Designing a nanobody against an ATP synthase epsilon chain

The target is the ATP synthase epsilon chain from an unclassified Actinomycetales organism, possibly just one domain of it: MAGKTLRVDVVSPTGVVWSGEASQVTVPSEAGSLGVLPGREPVLAVLKEGDVRVFAGGGSQDLPISGGFVSVDDDVVTVVTSDPTTLAEFAADQAAATEEA

The starting binder is a nanobody of 119 residues: QVQLQESGGGLVQSGGSLRLSCAASRNLSIFKRMGWYRQAPGNQRELVASISSGGVINYVDSVKGRFTISRDIAENTVYLQMNSLNPEDTAVYYCKGQERVLGFLISYWGKGTQVTVSS

The predicted pose of the binder on its target:
């Protein structure tokens, strides 16, 4: 149990957003932040807007999502989410770029 | 996939200097922005310095004139030169990189490196 890893896929209708192995995943379930470790019993949960946080290799990755669901079974974690909206995507790109004058 | 590894932290006396390094496992060109953040006990993680893909640099006011962010694209490394350190700079320093994938803005964080400034 201890020392095993999770196989994680984060997917949208357009394609695979992130894929890899992780020691832990935290997802923004409707009931609150849901932590997933290797050996967890199967779960299917609805996700709200928030961050999917993946811990791997001593570091972490934060993936903001608008919602979706997560399926966990046999240490495989699949997050299915919507594509970002074009307007929100454009606004985020403009905010990131405003410091380049 | 993407890993960031910080180094160069440690214990230093007030007025001293340290240089932090953040080695990326991928070409730095994939990042729209990279930066250094710090977190002292009991506080939220805060931006210290950032550099955009186009080379635009920003600093938080408390470090201007003392800290310098730079990068070496050939070595896939971002640096933070910290001079004139004081005890208020004591924190865990984290490297962050932002990559856009299929419209999602993914943030990658290193594990952090401790900087301790003694009086």
């Amino acid at each position: 149990m201890a020392g095993k890893t999770l196989r994680v896929d984060v997917v949208s209708p357009t394609g695979v957003v992130w894929s890899g192995e992780a020691s832990q995943v935290t997802v923004p379930s409707e009931a609150g932040s849901l932590g997933v470790l290797p050996g967890r019993e199967p779960v299917l949960a609805v996700l709200k807007e928030g961050d999917v946080r993946v811990f791997a290799g001593g570091g972490s990755q934060d993936l903001p999502i608008s919602g979706g669901f997560v399926s966990v079974d046999d240490d495989v974690v699949t997050v299915v989410t919507s594509d970002p909206t074009t307007l929100a995507e454009f606004a985020a790109d403009q905010a990131a770029a405003t410091e380049e004058a | 996939q993407v890993q960031l590894q910080e180094s160069g932290g440690g214990l230093v006396q007030s007025g001293g200097s340290l240089r932090l390094s953040c080695a990326a496992s991928r070409n730095l060109s994939i990042f729209k922005r990279m930066g250094w953040y710090r977190q002292a006990p009991g506080n939220q993680r805060e931006l210290v310095a950032s550099i955009s893909s186009g080379g635009v640099i920003n600093y938080v006011d408390s470090v201007k004139g003392r800290f310098t962010i730079s990068r070496d694209i050939a070595e896939n490394t971002v640096y933070l030169q910290m001079n004139s350190l004081n005890p208020e700079d004591t924190a865990v320093y984290y490297c962050k990189g932002q990559e856009r994938v299929l419209g999602f803005l993914i943030s990658y964080w290193g594990k952090g490196t401790q900087v301790t400034v003694s009086s």

The site on the target includes strand residues around Ser12 to Ser19 and Gly59 to Ile65, the loop from Ser82 to Thr85, and a helical stretch carrying Glu89, Asp93 and Ala96, with Glu99 just beyond. Numbering runs sequentially along each chain and follows no antibody scheme. All structures and binding outcomes here are computer predictions, not measurements. Each design makes one substitution in the binder and is compared with the best design so far, initially the starting nanobody.

What does p.Ser107Ala do in the binder's CDR3 loop? It gives a large predicted loss. Ser107 makes a backbone-to-backbone hydrogen bond with target Asp62, whereas the alanine design cannot be placed reliably on the target. Alanine has the same backbone groups, so that bond does not explain the loss. The serine hydroxyl may help shape the loop.

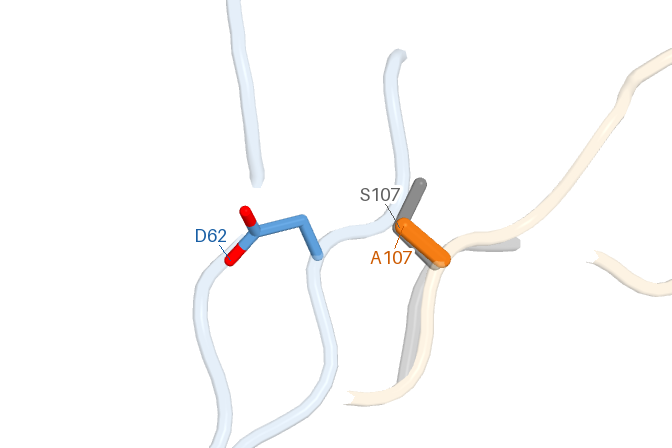
p.Ser107Ala laid onto the earlier pose near target Asp62, with the old side chain gray, the new one orange and target residues blue. These views use one predicted model apiece and draw its polar contacts as dashes; a bond that most other predictions lack is treated as absent in the text.

How does p.Arg100Asp, also in CDR3, fare? This is a much poorer predicted binder. Arg100 lies against target Asp93 and forms a salt bridge with it, while the variant has no dependable binding position. The substitution probably turns attraction into repulsion by facing one carboxylate with another.

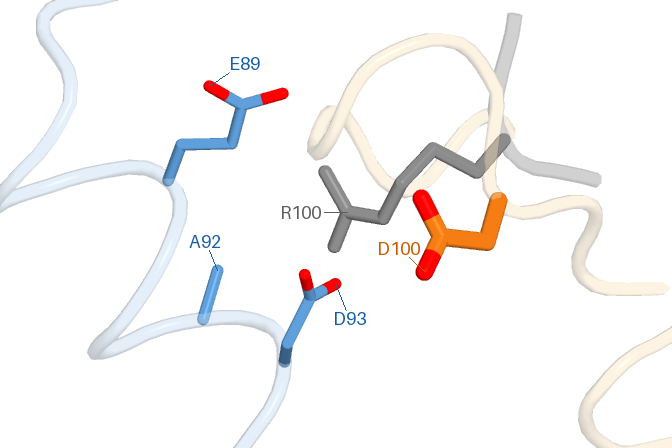
p.Arg100Asp laid onto the earlier pose, with target Glu89, Ala92 and Asp93.

What comes of p.Ser107Glu? The predicted loss is large. The backbone bond from position 107 to target Asp62 can no longer be traced, because the whole complex becomes uncertain. A negative charge plausibly sits badly beside that aspartate, although charge cannot account for the similar result with alanine.

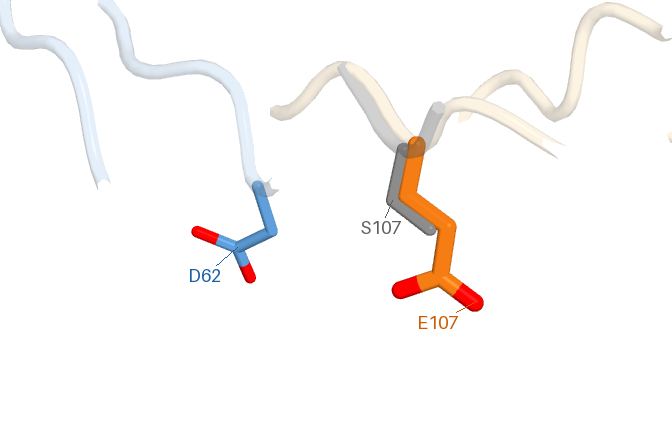
p.Ser107Glu laid onto the earlier pose beside target Asp62.

How does CDR1 respond to p.Lys32Tyr? The design is a far poorer predicted binder. Lys32 forms a salt bridge with target Asp93, the same helix residue that binder Arg100 engages, and with tyrosine no convincing arrangement emerges. A neutral, bulky ring cannot supply that charge pairing, which may be why it suffers here.

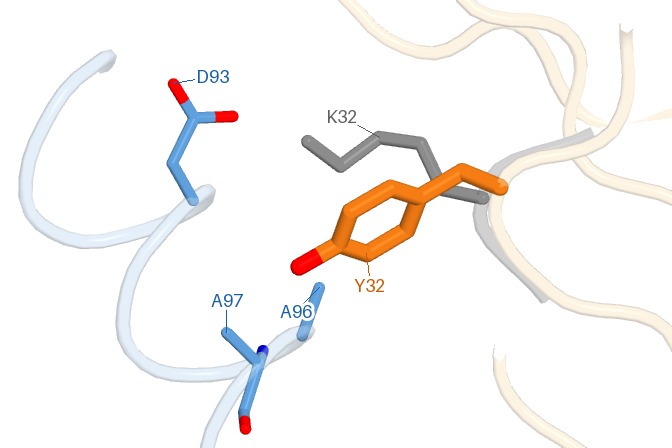
p.Lys32Tyr laid onto the earlier pose, with target Asp93, Ala96 and Ala97.

What is the effect of p.Tyr108Phe in CDR3? It brings a large predicted loss. Tyr108 rests against target Gln61, but the phenylalanine design finds no well-defined position on the target. Only a hydroxyl has been removed, and the contacts do not explain so large an effect. A wholly nonpolar ring may be ill suited to these polar surroundings.

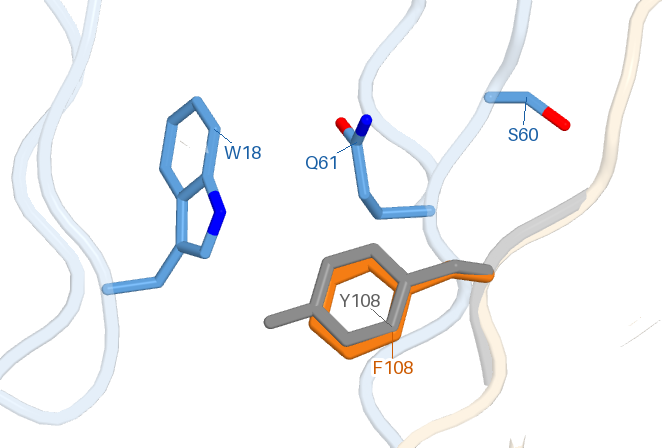
p.Tyr108Phe laid onto the earlier pose, with target Trp18, Ser60 and Gln61.

What happens in CDR2 with p.Val56Gly? Predicted binding falls sharply. Val56 has no persistent contact with the target, yet with glycine the placement of the nanobody becomes unreliable. No lost contact accounts for this, so the valine may matter to the binder's own shape.

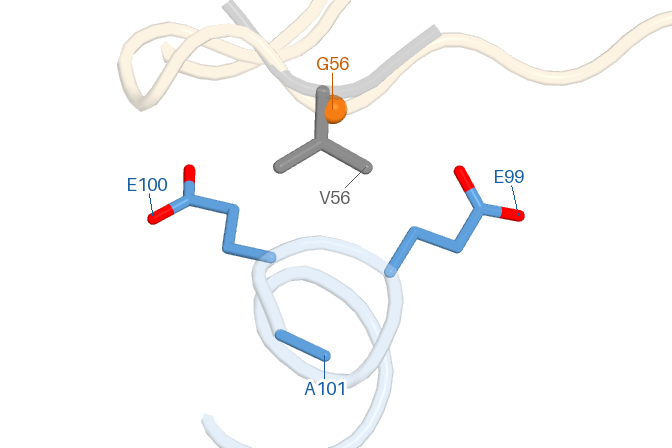
p.Val56Gly laid onto the earlier pose near target Glu99, Glu100 and Ala101.

And what about p.Val56Met? This too is a much poorer predicted binder. Again there is no steady target contact to lose, and no trustworthy complex afterwards. Since both removing and lengthening the side chain hurt, the compact, branched shape of valine may be what suits CDR2. The starting nanobody remains the best design so far.

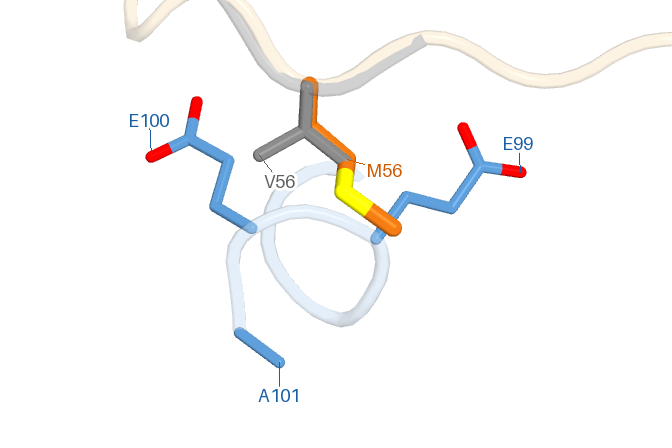
p.Val56Met laid onto the earlier pose near target Glu99, Glu100 and Ala101.

Where does p.Ser107Arg lead? It yields a predicted gain and becomes the best design so far. Arginine keeps the backbone hydrogen bond to target Asp62, lies against that residue, and adds salt bridges to Asp51 and Asp62. Elsewhere, binder Gln1 gains a hydrogen bond to the backbone of target Ser19, and binder Lys111 meets target Gly58. A long, positive side chain appears to complement this acidic patch in a way that serine, alanine and glutamate cannot.

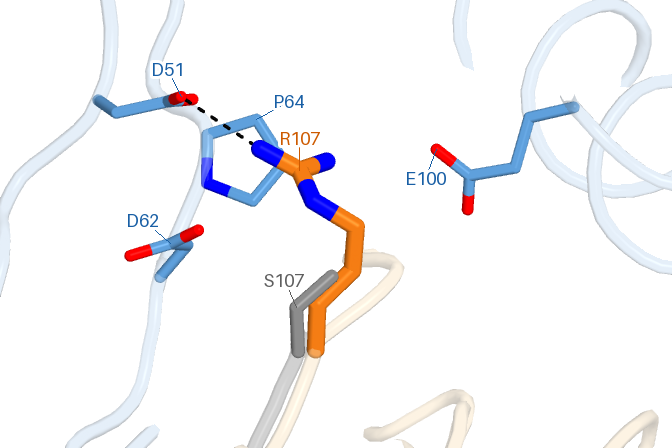
p.Ser107Arg with target Asp51, Asp62 and Pro64.

With Arg107 carried forward, what does p.Phe104Asn do? The result is a large predicted loss. Phe104, in CDR3, nestles against target Ser12, Val17, Thr81 and Pro84, whereas the asparagine design has no reliable fit. The ring probably anchors the loop by covering nonpolar surface between the target's strands and adjoining loop, which a small polar amide would do poorly.

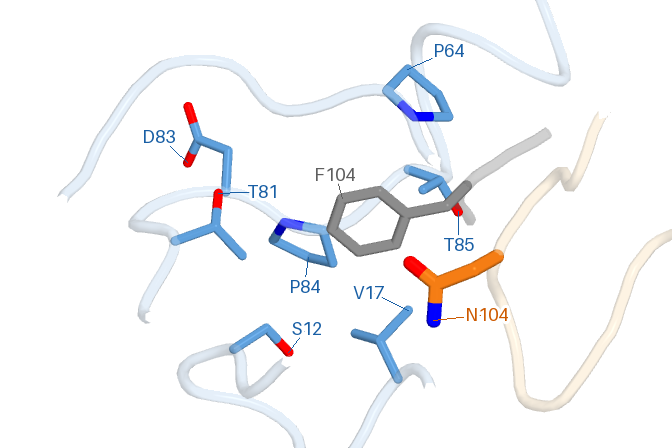
p.Phe104Asn with target Ser12, Val17, Thr81 and Pro84.

How does the neighboring substitution p.Gly103Arg turn out? It makes a better predicted binder, which is now the best design so far. Gly103 only grazes target Pro84 and Glu89. Arginine lies along Asp83, Pro84 and Glu89, hydrogen bonds to Thr86 and the Pro84 backbone, and forms a salt bridge with Glu89. These additions seem to outweigh the contacts lost between binder Leu105 and target Ala92 and between binder Lys111 and target Gly58.

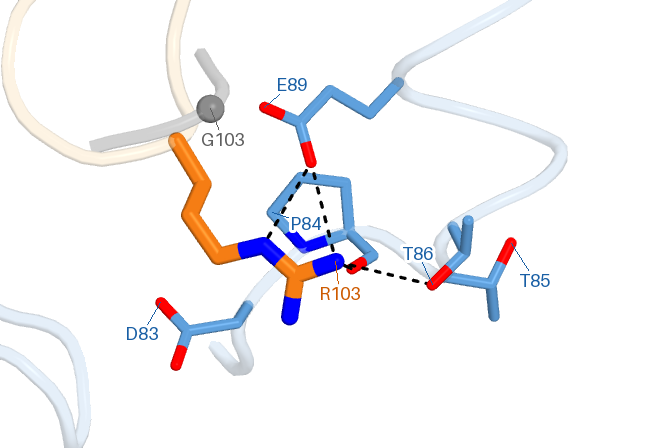
p.Gly103Arg with target Asp83, Pro84, Thr86 and Glu89.

With both new arginines in place, what follows from p.Val101Ile? Predicted binding is about the same, and Val101 stays. Either side chain at this CDR3 position leans on target Val17, so the extra carbon seems to add little. Binder Arg33 picks up a hydrogen bond to the backbone of target Ala97 and a salt bridge and packing with Glu99, without any overall benefit.

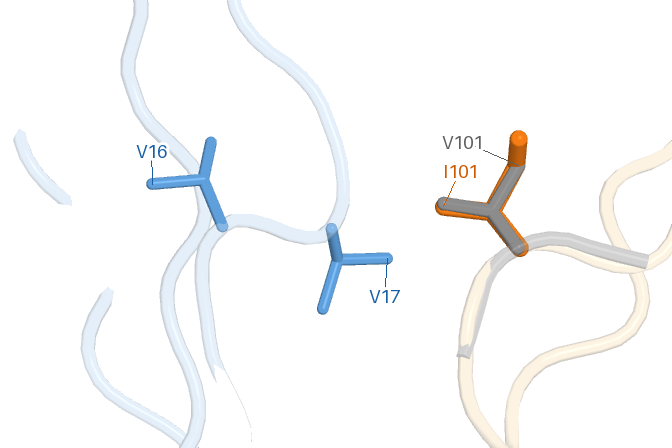
p.Val101Ile beside target Val16 and Val17.

What does p.Tyr108Asn bring? It brings a predicted gain, and this becomes the best design so far. Tyrosine lies against target Gln61, whereas asparagine only brushes Ser60 and Gln61. Elsewhere, binder Arg33 comes to rest on target Glu99. The thinner local contact does not explain the improvement. Taken with the earlier phenylalanine result, it suggests that polarity matters more here than an aromatic ring.

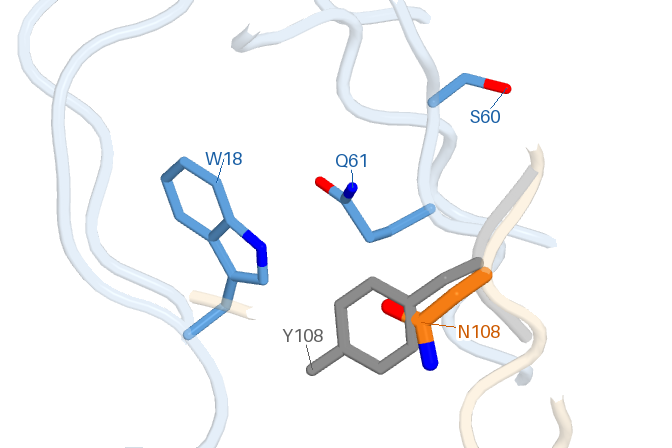
p.Tyr108Asn with target Trp18, Ser60 and Gln61.

With Asn108 retained, how does p.Asn58Ser in CDR2 compare? It makes no appreciable difference to the prediction and is not kept. Binder Asn58 just reaches target Glu99. Serine sits against that glutamate, while binder Arg33 stops packing on it. One contact may simply offset the other at this edge of the site.

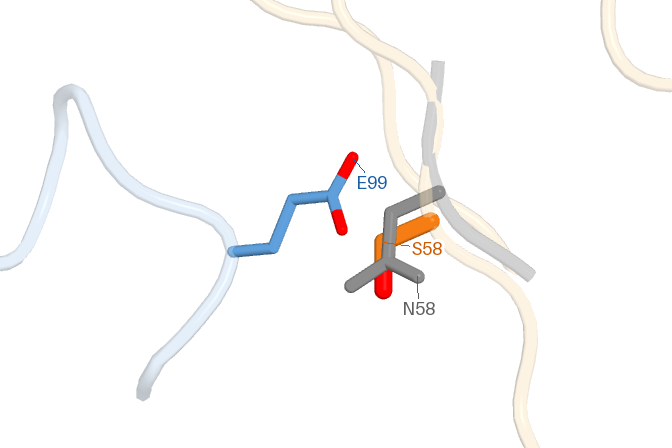
p.Asn58Ser beside target Glu99.

What is the outcome of p.Asn108Asp? The two designs are roughly level as predicted binders, so asparagine stays. Aspartate replaces the faint contact with target Ser60 and Gln61 with packing and a hydrogen bond to Gln61. Position 108 thus seems to accept a small polar side chain whether neutral or negative, and an added hydrogen bond need not improve a design.

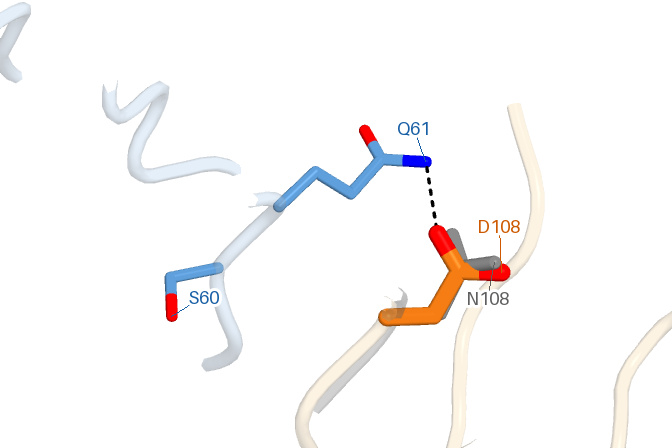
p.Asn108Asp with target Ser60 and Gln61.

What happens with p.Arg103Asn? This is a poorer predicted binder, and Arg103 is kept. Asparagine touches target Asp83 and hydrogen bonds to it, but gives up the salt bridge to Glu89 and the packing and hydrogen bond with Pro84. Binder Arg33 and Gln98 also lose contacts with target Ala96. As with glycine, the likely shortfall is the reach and charge needed to engage Glu89.

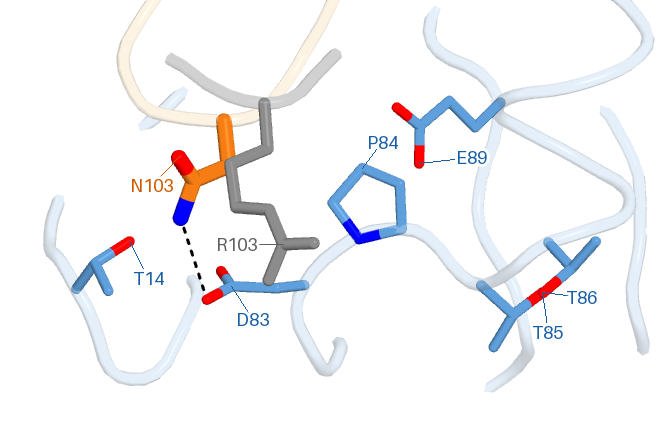
p.Arg103Asn with target Asp83, Pro84 and Glu89.

How does p.Arg107Ser, which restores the starting residue, perform? It produces a predicted loss, so Arg107 remains. Serine preserves the backbone hydrogen bond with target Asp62 but loses the packing on it and the salt bridges to Asp51 and Asp62. Binder Gln98 also leaves target Ala96. This supports the inference that the arginine side chain still contributes after the changes at 103 and 108.

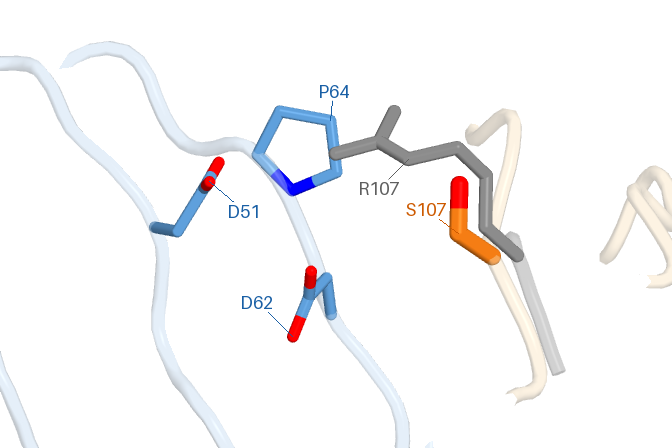
p.Arg107Ser with target Asp51, Asp62 and Pro64.

What does p.Arg33Val do in CDR1? It leaves predicted binding essentially unchanged and is not adopted. Arg33 hydrogen bonds to the backbones of target Ala96 and Ala97, and both lies against Glu99 and forms a salt bridge with it. Valine simply rests on Ala96 and Glu99. Nonpolar contact apparently serves about as well here, perhaps because polar bonds at the rim of an interface compete with water.

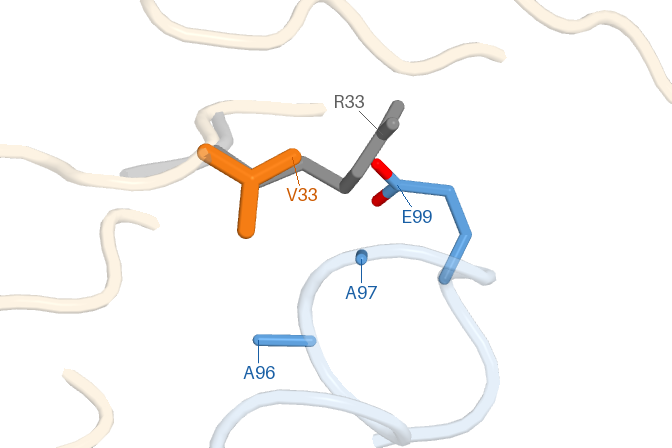
p.Arg33Val with target Ala96, Ala97 and Glu99.

How does p.Ile106Val in CDR3 fare? There is no clear predicted gain or loss, and Ile106 stays. Isoleucine touches target Gln61 and Leu63, while the shorter valine touches only Leu63. The hydrophobic contact with Leu63, which both provide, is probably the more useful one.

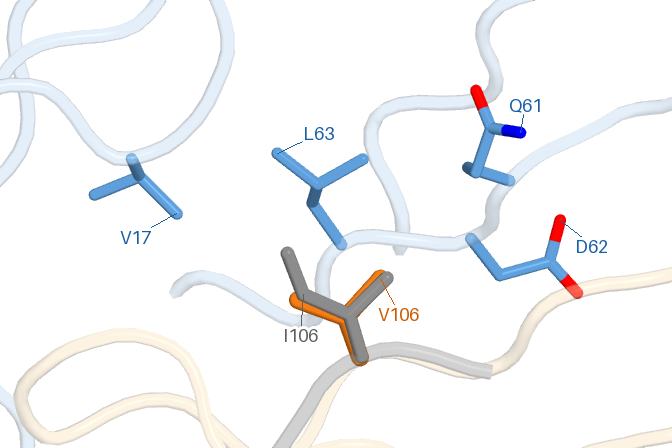
p.Ile106Val with target Gln61 and Leu63.

The best design overall carries p.Gly103Arg, p.Ser107Arg and p.Tyr108Asn, all in CDR3. It is a far better predicted binder than the starting nanobody, and its interface is modelled with confidence.

Its sequence is: QVQLQESGGGLVQSGGSLRLSCAASRNLSIFKRMGWYRQAPGNQRELVASISSGGVINYVDSVKGRFTISRDIAENTVYLQMNSLNPEDTAVYYCKGQERVLRFLIRNWGKGTQVTVSS

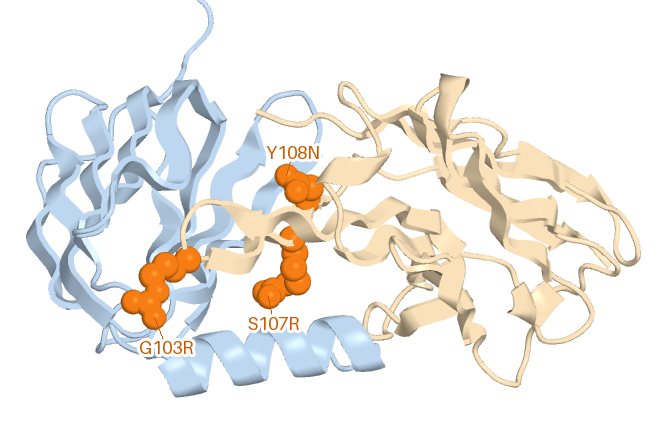
The whole final complex, with the target pale blue, the binder pale orange and the side chains that differ from the start shown as orange spheres.

For this target, the predictions favor positive side chains that reach its acidic patches. Binder Arg107 pairs with target Asp51 and Asp62, Arg103 with Glu89, Arg100 with Glu89 and Asp93, and Lys32 with Asp93. They also favor a large hydrophobic ring at binder position 104, covering the target surface around Val17, Thr81 and Pro84. Backbone hydrogen bonds from binder Arg107 and Trp109 to target Asp62 and Ser60 line the nanobody up along a target strand.

Elsewhere in the binder, the predictions favor a small polar residue at 108 and keeping valine at 56. They allow valine or isoleucine at 101 and 106, asparagine or serine at 58, and arginine or valine at 33. They weigh against negative charge at 100 or 107, short side chains at 103 or 107, tyrosine at 32, asparagine at 104, phenylalanine at 108, and glycine or methionine at 56.